# Mutating a nanobody against a Ruegeria pomeroyi protein

The target is the methyltransferase type 12 domain-containing protein from Ruegeria pomeroyi.

Target sequence: MSETRDCPVLRGYAAAAEALYAVWEGLSSEAVLAPVLADLPAEPGRCLDLGAGSGRDAAWLSGRAHRVWAAEPVAEFRAAGRRLHAAAAITWVDDSLPDLARVRALGLRFDLILAIGVFHHLTPTAQQQGLSAALALLSARGRMILSLRHGPTPPTRPGHPVDTDALVATALEQGVQVRRLIRDHPSLLPDNRAAGVRRDWLCLSRE

Starting nanobody, numbered sequentially: DVQLVESGGGLVQPGGSLRLSCAASESISSILLLAWYRQGPGEQRELVAVILSSGKAQYADSVKGRFTISRDNAKNMVYLLMSNLRPEDTAVYYCNRLYYEPWGQGTQVTVSS

The two are predicted to dock like this:
Amino acid sequence: MSETRDCPVLRGYAAAAEALYAVWEGLSSEAVLAPVLADLPAEPGRCLDLGAGSGRDAAWLSGRAHRVWAAEPVAEFRAAGRRLHAAAAITWVDDSLPDLARVRALGLRFDLILAIGVFHHLTPTAQQQGLSAALALLSARGRMILSLRHGPTPPTRPGHPVDTDALVATALEQGVQVRRLIRDHPSLLPDNRAAGVRRDWLCLSRE
Amino acid sequence: DVQLVESGGGLVQPGGSLRLSCAASESISSILLLAWYRQGPGEQRELVAVILSSGKAQYADSVKGRFTISRDNAKNMVYLLMSNLRPEDTAVYYCNRLYYEPWGQGTQVTVSS
Repeated sequence: MSETRDCPVLRGYAAAAEALYAVWEGLSSEAVLAPVLADLPAEPGRCLDLGAGSGRDAAWLSGRAHRVWAAEPVAEFRAAGRRLHAAAAITWVDDSLPDLARVRALGLRFDLILAIGVFHHLTPTAQQQGLSAALALLSARGRMILSLRHGPTPPTRPGHPVDTDALVATALEQGVQVRRLIRDHPSLLPDNRAAGVRRDWLCLSRE
Repeated sequence: DVQLVESGGGLVQPGGSLRLSCAASESISSILLLAWYRQGPGEQRELVAVILSSGKAQYADSVKGRFTISRDNAKNMVYLLMSNLRPEDTAVYYCNRLYYEPWGQGTQVTVSS
């Protein structure tokens, strides 16, 4: 069992689940992914959404003809996602970073992997392990897109510092290229922006 | 804020060699990722090479086998050794931390007979 499955972060998410996904579902994937829309694959393929939450982005990708797997360890989010996006073709997996044991057991490679606002809940060691595990799941022309949160987190859902340069270095050591890096992008949500939450957008590619 | 100042550009014939230098205002030993970029006339700035603190480097396909990035942490220097230069290598070359702002003035490299 991975360290993240037993940590207070998952309990905090579960305790606030309805309030959280009400906010997330109020945002469009186009608005959230705006900084990196050009980095999405041009053609339909297999997509993996790590920490998919209530499935907003997974459903959006499904609507764009992708085959989508949504890895989400919080049962309340998976249940909400199945209800809210019942028409979307999403395969839900009870799995989490850093190990991705159940996703790895599928024997699949992905043309797109998303990790939007997830890595800051991992310890620095788990961030490294999780990145390496995800990169190993990329297809030959696969891309990984990360949103890396910097700034304060609620005490009930604690975060860790994210060292974007350390993650980039790990990807480069493994022969994965940096396609795009946008630093210190403002948060879309006003309260987060006022609190000083900033995001790096990192797009990685095997090609 | 570390400042990075490029130098060593100039006019060179096709097939020639040139070494660009990048002087940092502060220690670079803790900087994991340093890079050279270039911007040709009317083109977007492109990543040419990146070097990790470990010394491992990655190169754009257009320059692999011809260019070598290196770093000297003791002297706070980053270098780009360019060999077998071609007219299409003509550009302003920039040194920076990977995808950081602001950019320096750069150094002009012109490959022409």

All structures and binding effects here are computed, and only experiments could confirm them.

## Leu33→Arg

What happens when the binder's CDR1 leucine at position 33 becomes arginine?

Result: The mutation is predicted to impair binding severely. Leu33 rests against the target's Asp165, Val168 and Ala169, whereas the mutant cannot be placed reliably. A long, charged side chain probably suits this largely nonpolar stretch of helix poorly.

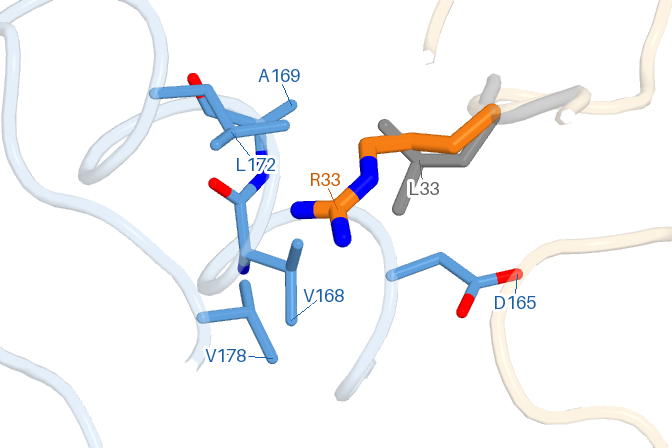
Leu33→Arg is overlaid on the earlier pose, with the old side chain gray, the new one orange, and target Asp165, Val168 and Ala169 blue. Here and below, any dashes link polar atoms that lie close in one sampled model; the discussion ignores those that don't recur across predictions.

## Leu52→Tyr

How does tyrosine compare with leucine at this CDR2 position?

Result: It is expected to hurt binding greatly. Leu52 touches the target's Ala169, Leu172 and Glu173, and with tyrosine no dependable complex emerges. The ring may be too bulky to lie against the helix.

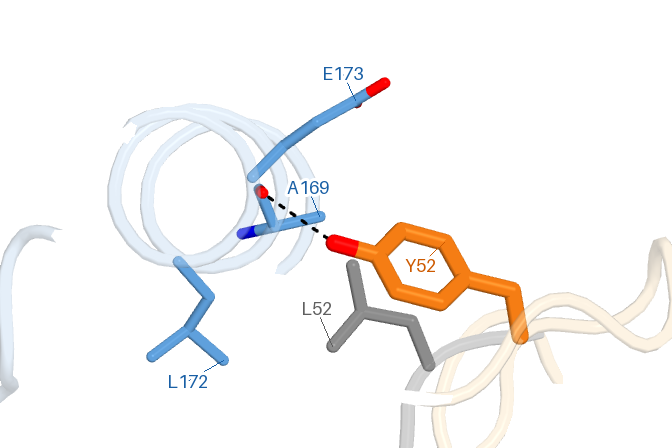
Leu52→Tyr is shown beside target Ala169, Leu172 and Glu173.

## Leu98→Asp + Tyr99→Asp

What do two aspartates do in CDR3?

Result: By the model, this mutant is far less likely to bind. Both original residues hydrogen-bond through their backbones to target Arg183, and Tyr99 also contacts target Val178 and Leu181. The mutant's placement is uncertain. Charges beside that hydrophobic strand surface may be costly, though neither mutation is tested alone.

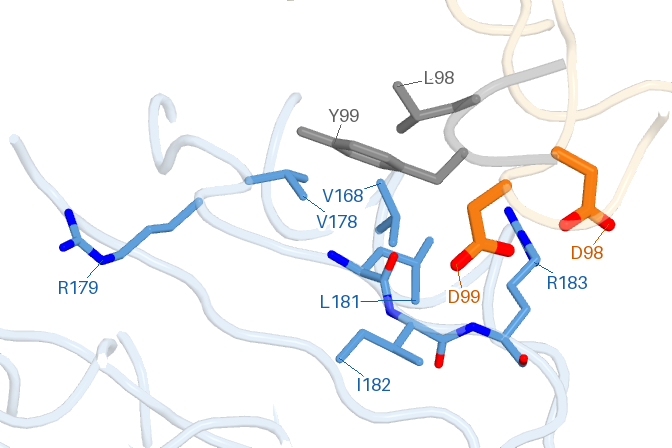
Leu98→Asp + Tyr99→Asp is overlaid on the earlier pose near target Val178, Leu181 and Arg183.

## Arg97→Asp

What follows from reversing this CDR3 charge?

Result: Predicted binding is sharply impaired. Arg97 forms a salt bridge with target Asp165, so aspartate would presumably turn attraction into repulsion, although the model finds no trustworthy arrangement to show it.

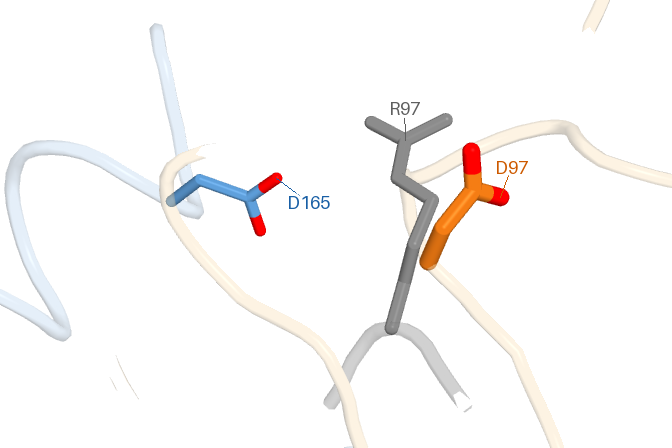
Arg97→Asp is shown with target Asp165.

## Gln58→Asn

What is the effect of shortening this CDR2 amide by one carbon?

Result: The mutation is predicted to improve binding, and this mutant replaces the starting design as the running best. Gln58 touches target Leu172 and Gln177, while Asn58 keeps only Leu172. Elsewhere, binder Leu32 gains contact with target Ala169, and binder Leu98 with target Val168. The shorter side chain may let the other loops settle closer.

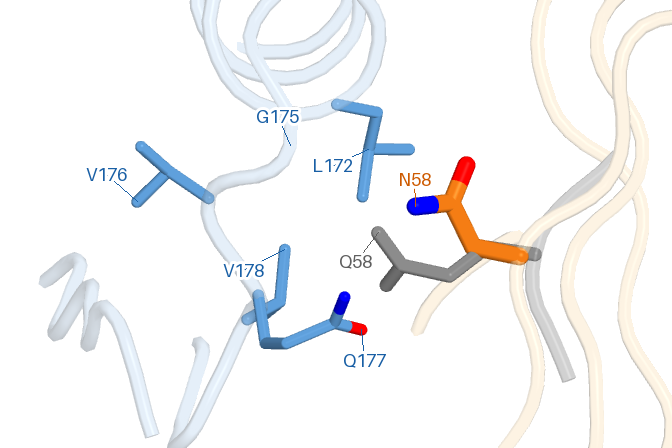
Gln58→Asn is shown near target Leu172, Gln177 and Val178.

## Tyr100→Ile

With Asn58 carried forward, how does isoleucine fare at CDR3 position 100?

Result: It is expected to hurt binding badly. In the running best, Tyr100 hydrogen-bonds to target Asp165 and lies against target Arg183. The mutant has no convincing bound position, perhaps because isoleucine is shorter and its side chain cannot hydrogen-bond.

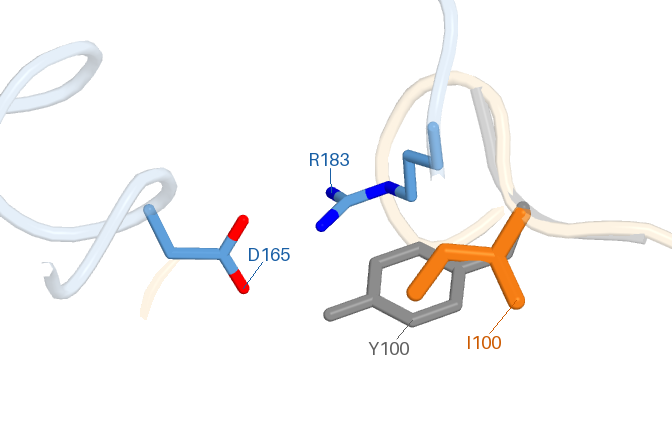
Tyr100→Ile is shown with target Asp165 and Arg183.

## Leu33→Phe + Tyr100→Asn

What if CDR1 gains a ring while CDR3 trades one for an amide?

Result: Binding becomes much less likely, by the model. Leu33 contacts target Asp165, Val168 and Ala169, and Tyr100 reaches target Asp165 and Arg183, but the mutant's contacts cannot be assigned. Phenylalanine may crowd the helix, asparagine may fall short of its partners, or both.

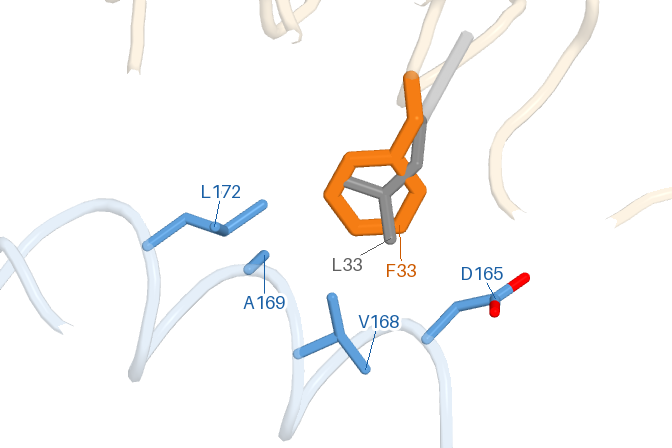
Leu33→Phe is shown beside target Asp165, Val168, Ala169 and Leu172.

## Tyr59→Leu

How does the binder respond to leucine in place of this CDR2 tyrosine?

Result: The change is predicted to impair binding greatly. Neither residue touches the target consistently, yet binder Lys56 loses its salt bridge to target Glu173. Tyr59 may support the loop's shape, since its own contacts offer no explanation.

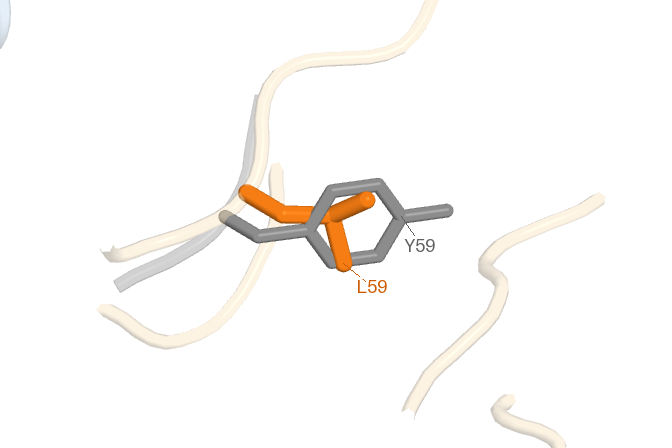
Tyr59→Leu is shown with no target residue close enough to draw.

## Leu33→Ile + Val50→Tyr

What comes of pairing a leucine isomer in CDR1 with a larger residue in CDR2?

Result: The pair is expected to hurt binding substantially. Ile33 keeps target Val168 and Ala169 but exchanges Asp165 for Leu172, which Tyr50 touches just as valine does. Binder Leu52 loses target Ala169, and binder Lys56 loses both its packing and its salt bridge with target Glu173. Tyrosine's bulk might displace CDR2, but either mutation could be responsible.

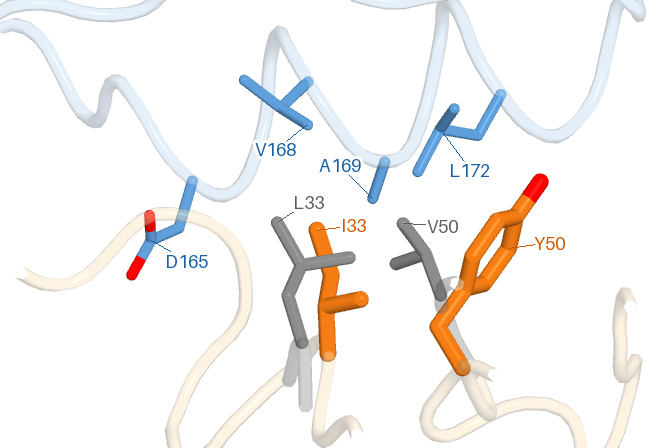
Leu33→Ile + Val50→Tyr is shown with target Asp165, Val168, Ala169 and Leu172.

## Tyr99→Leu

What happens when this CDR3 aromatic becomes aliphatic?

Result: The model makes this mutant far less likely to bind. In the running best, Tyr99 leans on target Leu181, whereas leucine yields no reliable complex. Hydrophobicity alone seems insufficient, and the ring's reach or flat shape may matter.

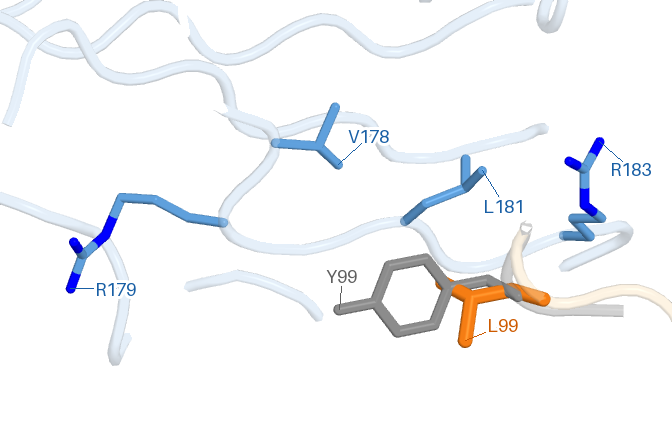
Tyr99→Leu is shown near target Val178, Arg179, Leu181 and Arg183.

## Leu32→Arg

How does a positive charge fare at CDR1 position 32?

Result: It is predicted to impair binding heavily. Leu32 touches target Asp165 and Ala169. Arg32 instead contacts target Asp165 and Ala166 and forms a salt bridge with Asp163. The new charge pair apparently does not make up for leucine's nonpolar fit.

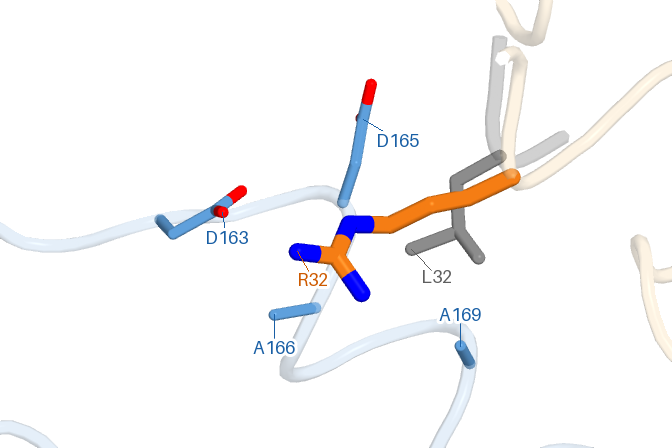
Leu32→Arg is shown with target Asp163, Asp165, Ala166 and Ala169.

## Lys56→Phe + Tyr100→Arg

What if CDR2 swaps a charge for a ring and CDR3 does the reverse?

Result: Together the mutations are expected to help binding, and both join Asn58 in the running best. Lys56 makes a salt bridge with target Glu173 and a hydrogen bond to its backbone; Phe56 gives these up and lies against target Leu172 and Glu173. Arg100 replaces tyrosine's hydrogen bond to target Asp165 with a salt bridge and still touches target Arg183, despite their like charges. Binder Asn58 gains a hydrogen bond to target Gln177, while binder Leu52 loses target Leu172. The benefit cannot be assigned to either mutation alone.

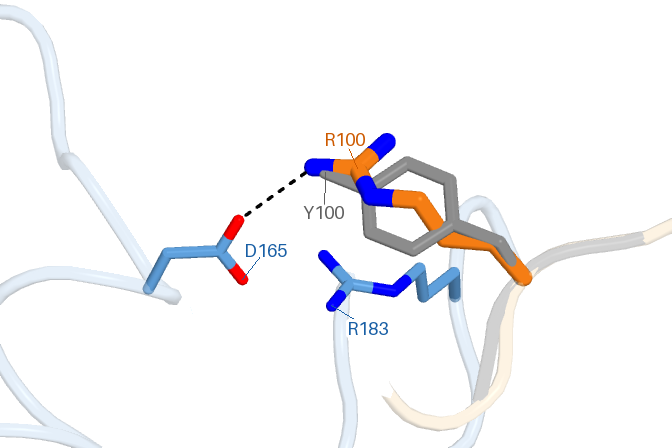
Tyr100→Arg is shown with target Asp165 and Arg183.

## Leu33→Glu + Leu52→Phe

What do an acid in CDR1 and another ring in CDR2 do together?

Result: Modelled binding is severely impaired. Leu33 contacts target Asp165, Val168 and Ala169, and Leu52 contacts target Ala169 and Glu173, but the mutant cannot be positioned with confidence. Glutamate may repel Asp165, and phenylalanine may be too large, as suspected for tyrosine at 52.

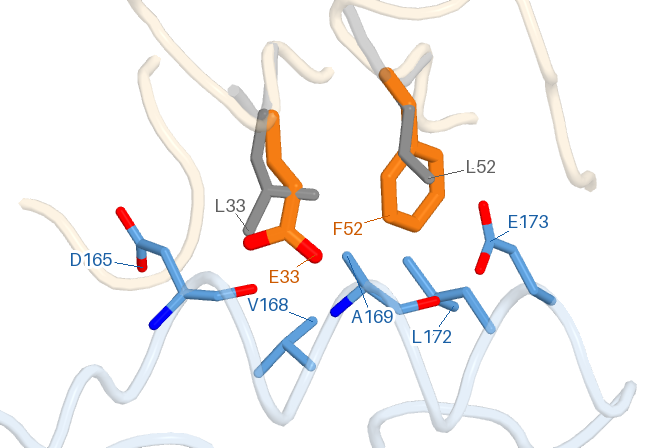
Leu33→Glu + Leu52→Phe is overlaid on the earlier pose beside target Asp165, Val168, Ala169, Leu172 and Glu173.

## Phe56→Arg

What does returning a positive charge to CDR2 position 56 do?

Result: It is expected to hurt binding greatly. Phe56 touches target Leu172 and Glu173, while Arg56 touches only Glu173 and forms no salt bridge. Binder Asn58 also loses its hydrogen bond to target Gln177. Covering Leu172 appears more valuable here than offering a complementary charge.

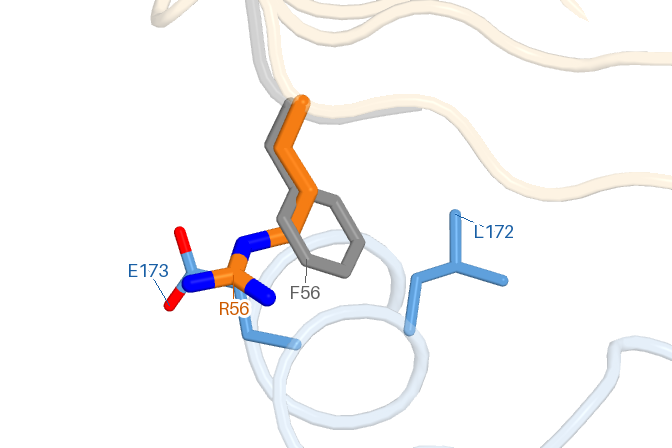
Phe56→Arg is shown beside target Leu172 and Glu173.

## Leu98→Phe

How does a larger hydrophobic residue fare at CDR3 position 98?

Result: The mutant is more likely to bind, by the model, and becomes the running best. Phe98 keeps leucine's contacts with target Val168 and Leu181 and its backbone hydrogen bond to target Arg183, and adds target Val178. The ring probably fills more of the nonpolar space between helix and strand.

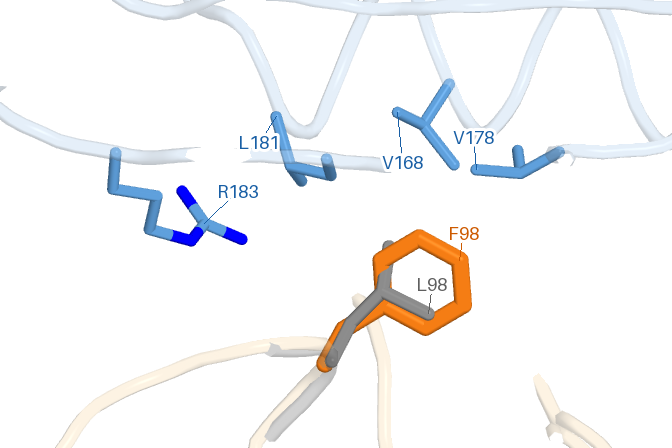
Leu98→Phe is shown with target Val168, Val178, Leu181 and Arg183.

## What does this target want from a binder?

The best design overall carries Gln58→Asn + Lys56→Phe + Tyr100→Arg + Leu98→Phe and is predicted to bind far better than the start.

Final sequence: DVQLVESGGGLVQPGGSLRLSCAASESISSILLLAWYRQGPGEQRELVAVILSSGFANYADSVKGRFTISRDNAKNMVYLLMSNLRPEDTAVYYCNRFYREPWGQGTQVTVSS

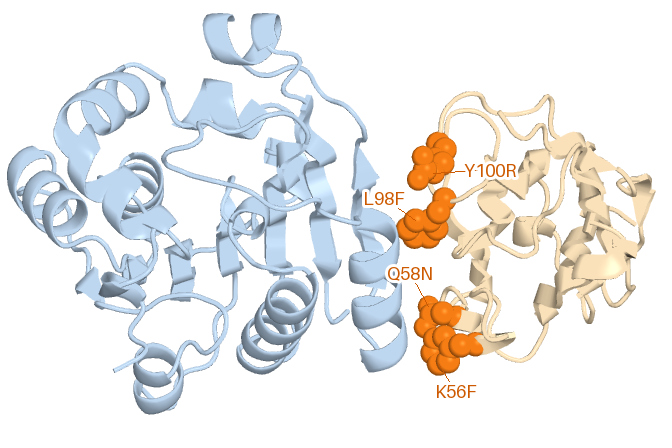
The final complex shows the target in pale blue and the binder in pale orange, with side chains that differ from the start as orange spheres.

Along the target's helix from Asp165 to Glu173, the predictions favor aliphatic binder residues (Leu32, Leu33, Val50 and Leu52), with Phe56 and the short amide Asn58 against target Leu172. Toward the strand residues Val178 and Leu181, they favor aromatic rings at binder positions 98 and 99, whose backbones hydrogen-bond to target Arg183. Binder position 100 appears to need a long hydrogen-bond donor that reaches target Asp165, such as arginine or tyrosine.

The predictions also favor keeping binder Tyr59 and Arg97, although neither is among the final design's contacts. They argue against arginine at binder positions 32, 33 and 56, rings at 52, and aspartate at 97. Tyrosine at 50, aspartates at 98 and 99, and the other replacements tried for Leu33 also look unfavorable, though that evidence comes only from double mutants.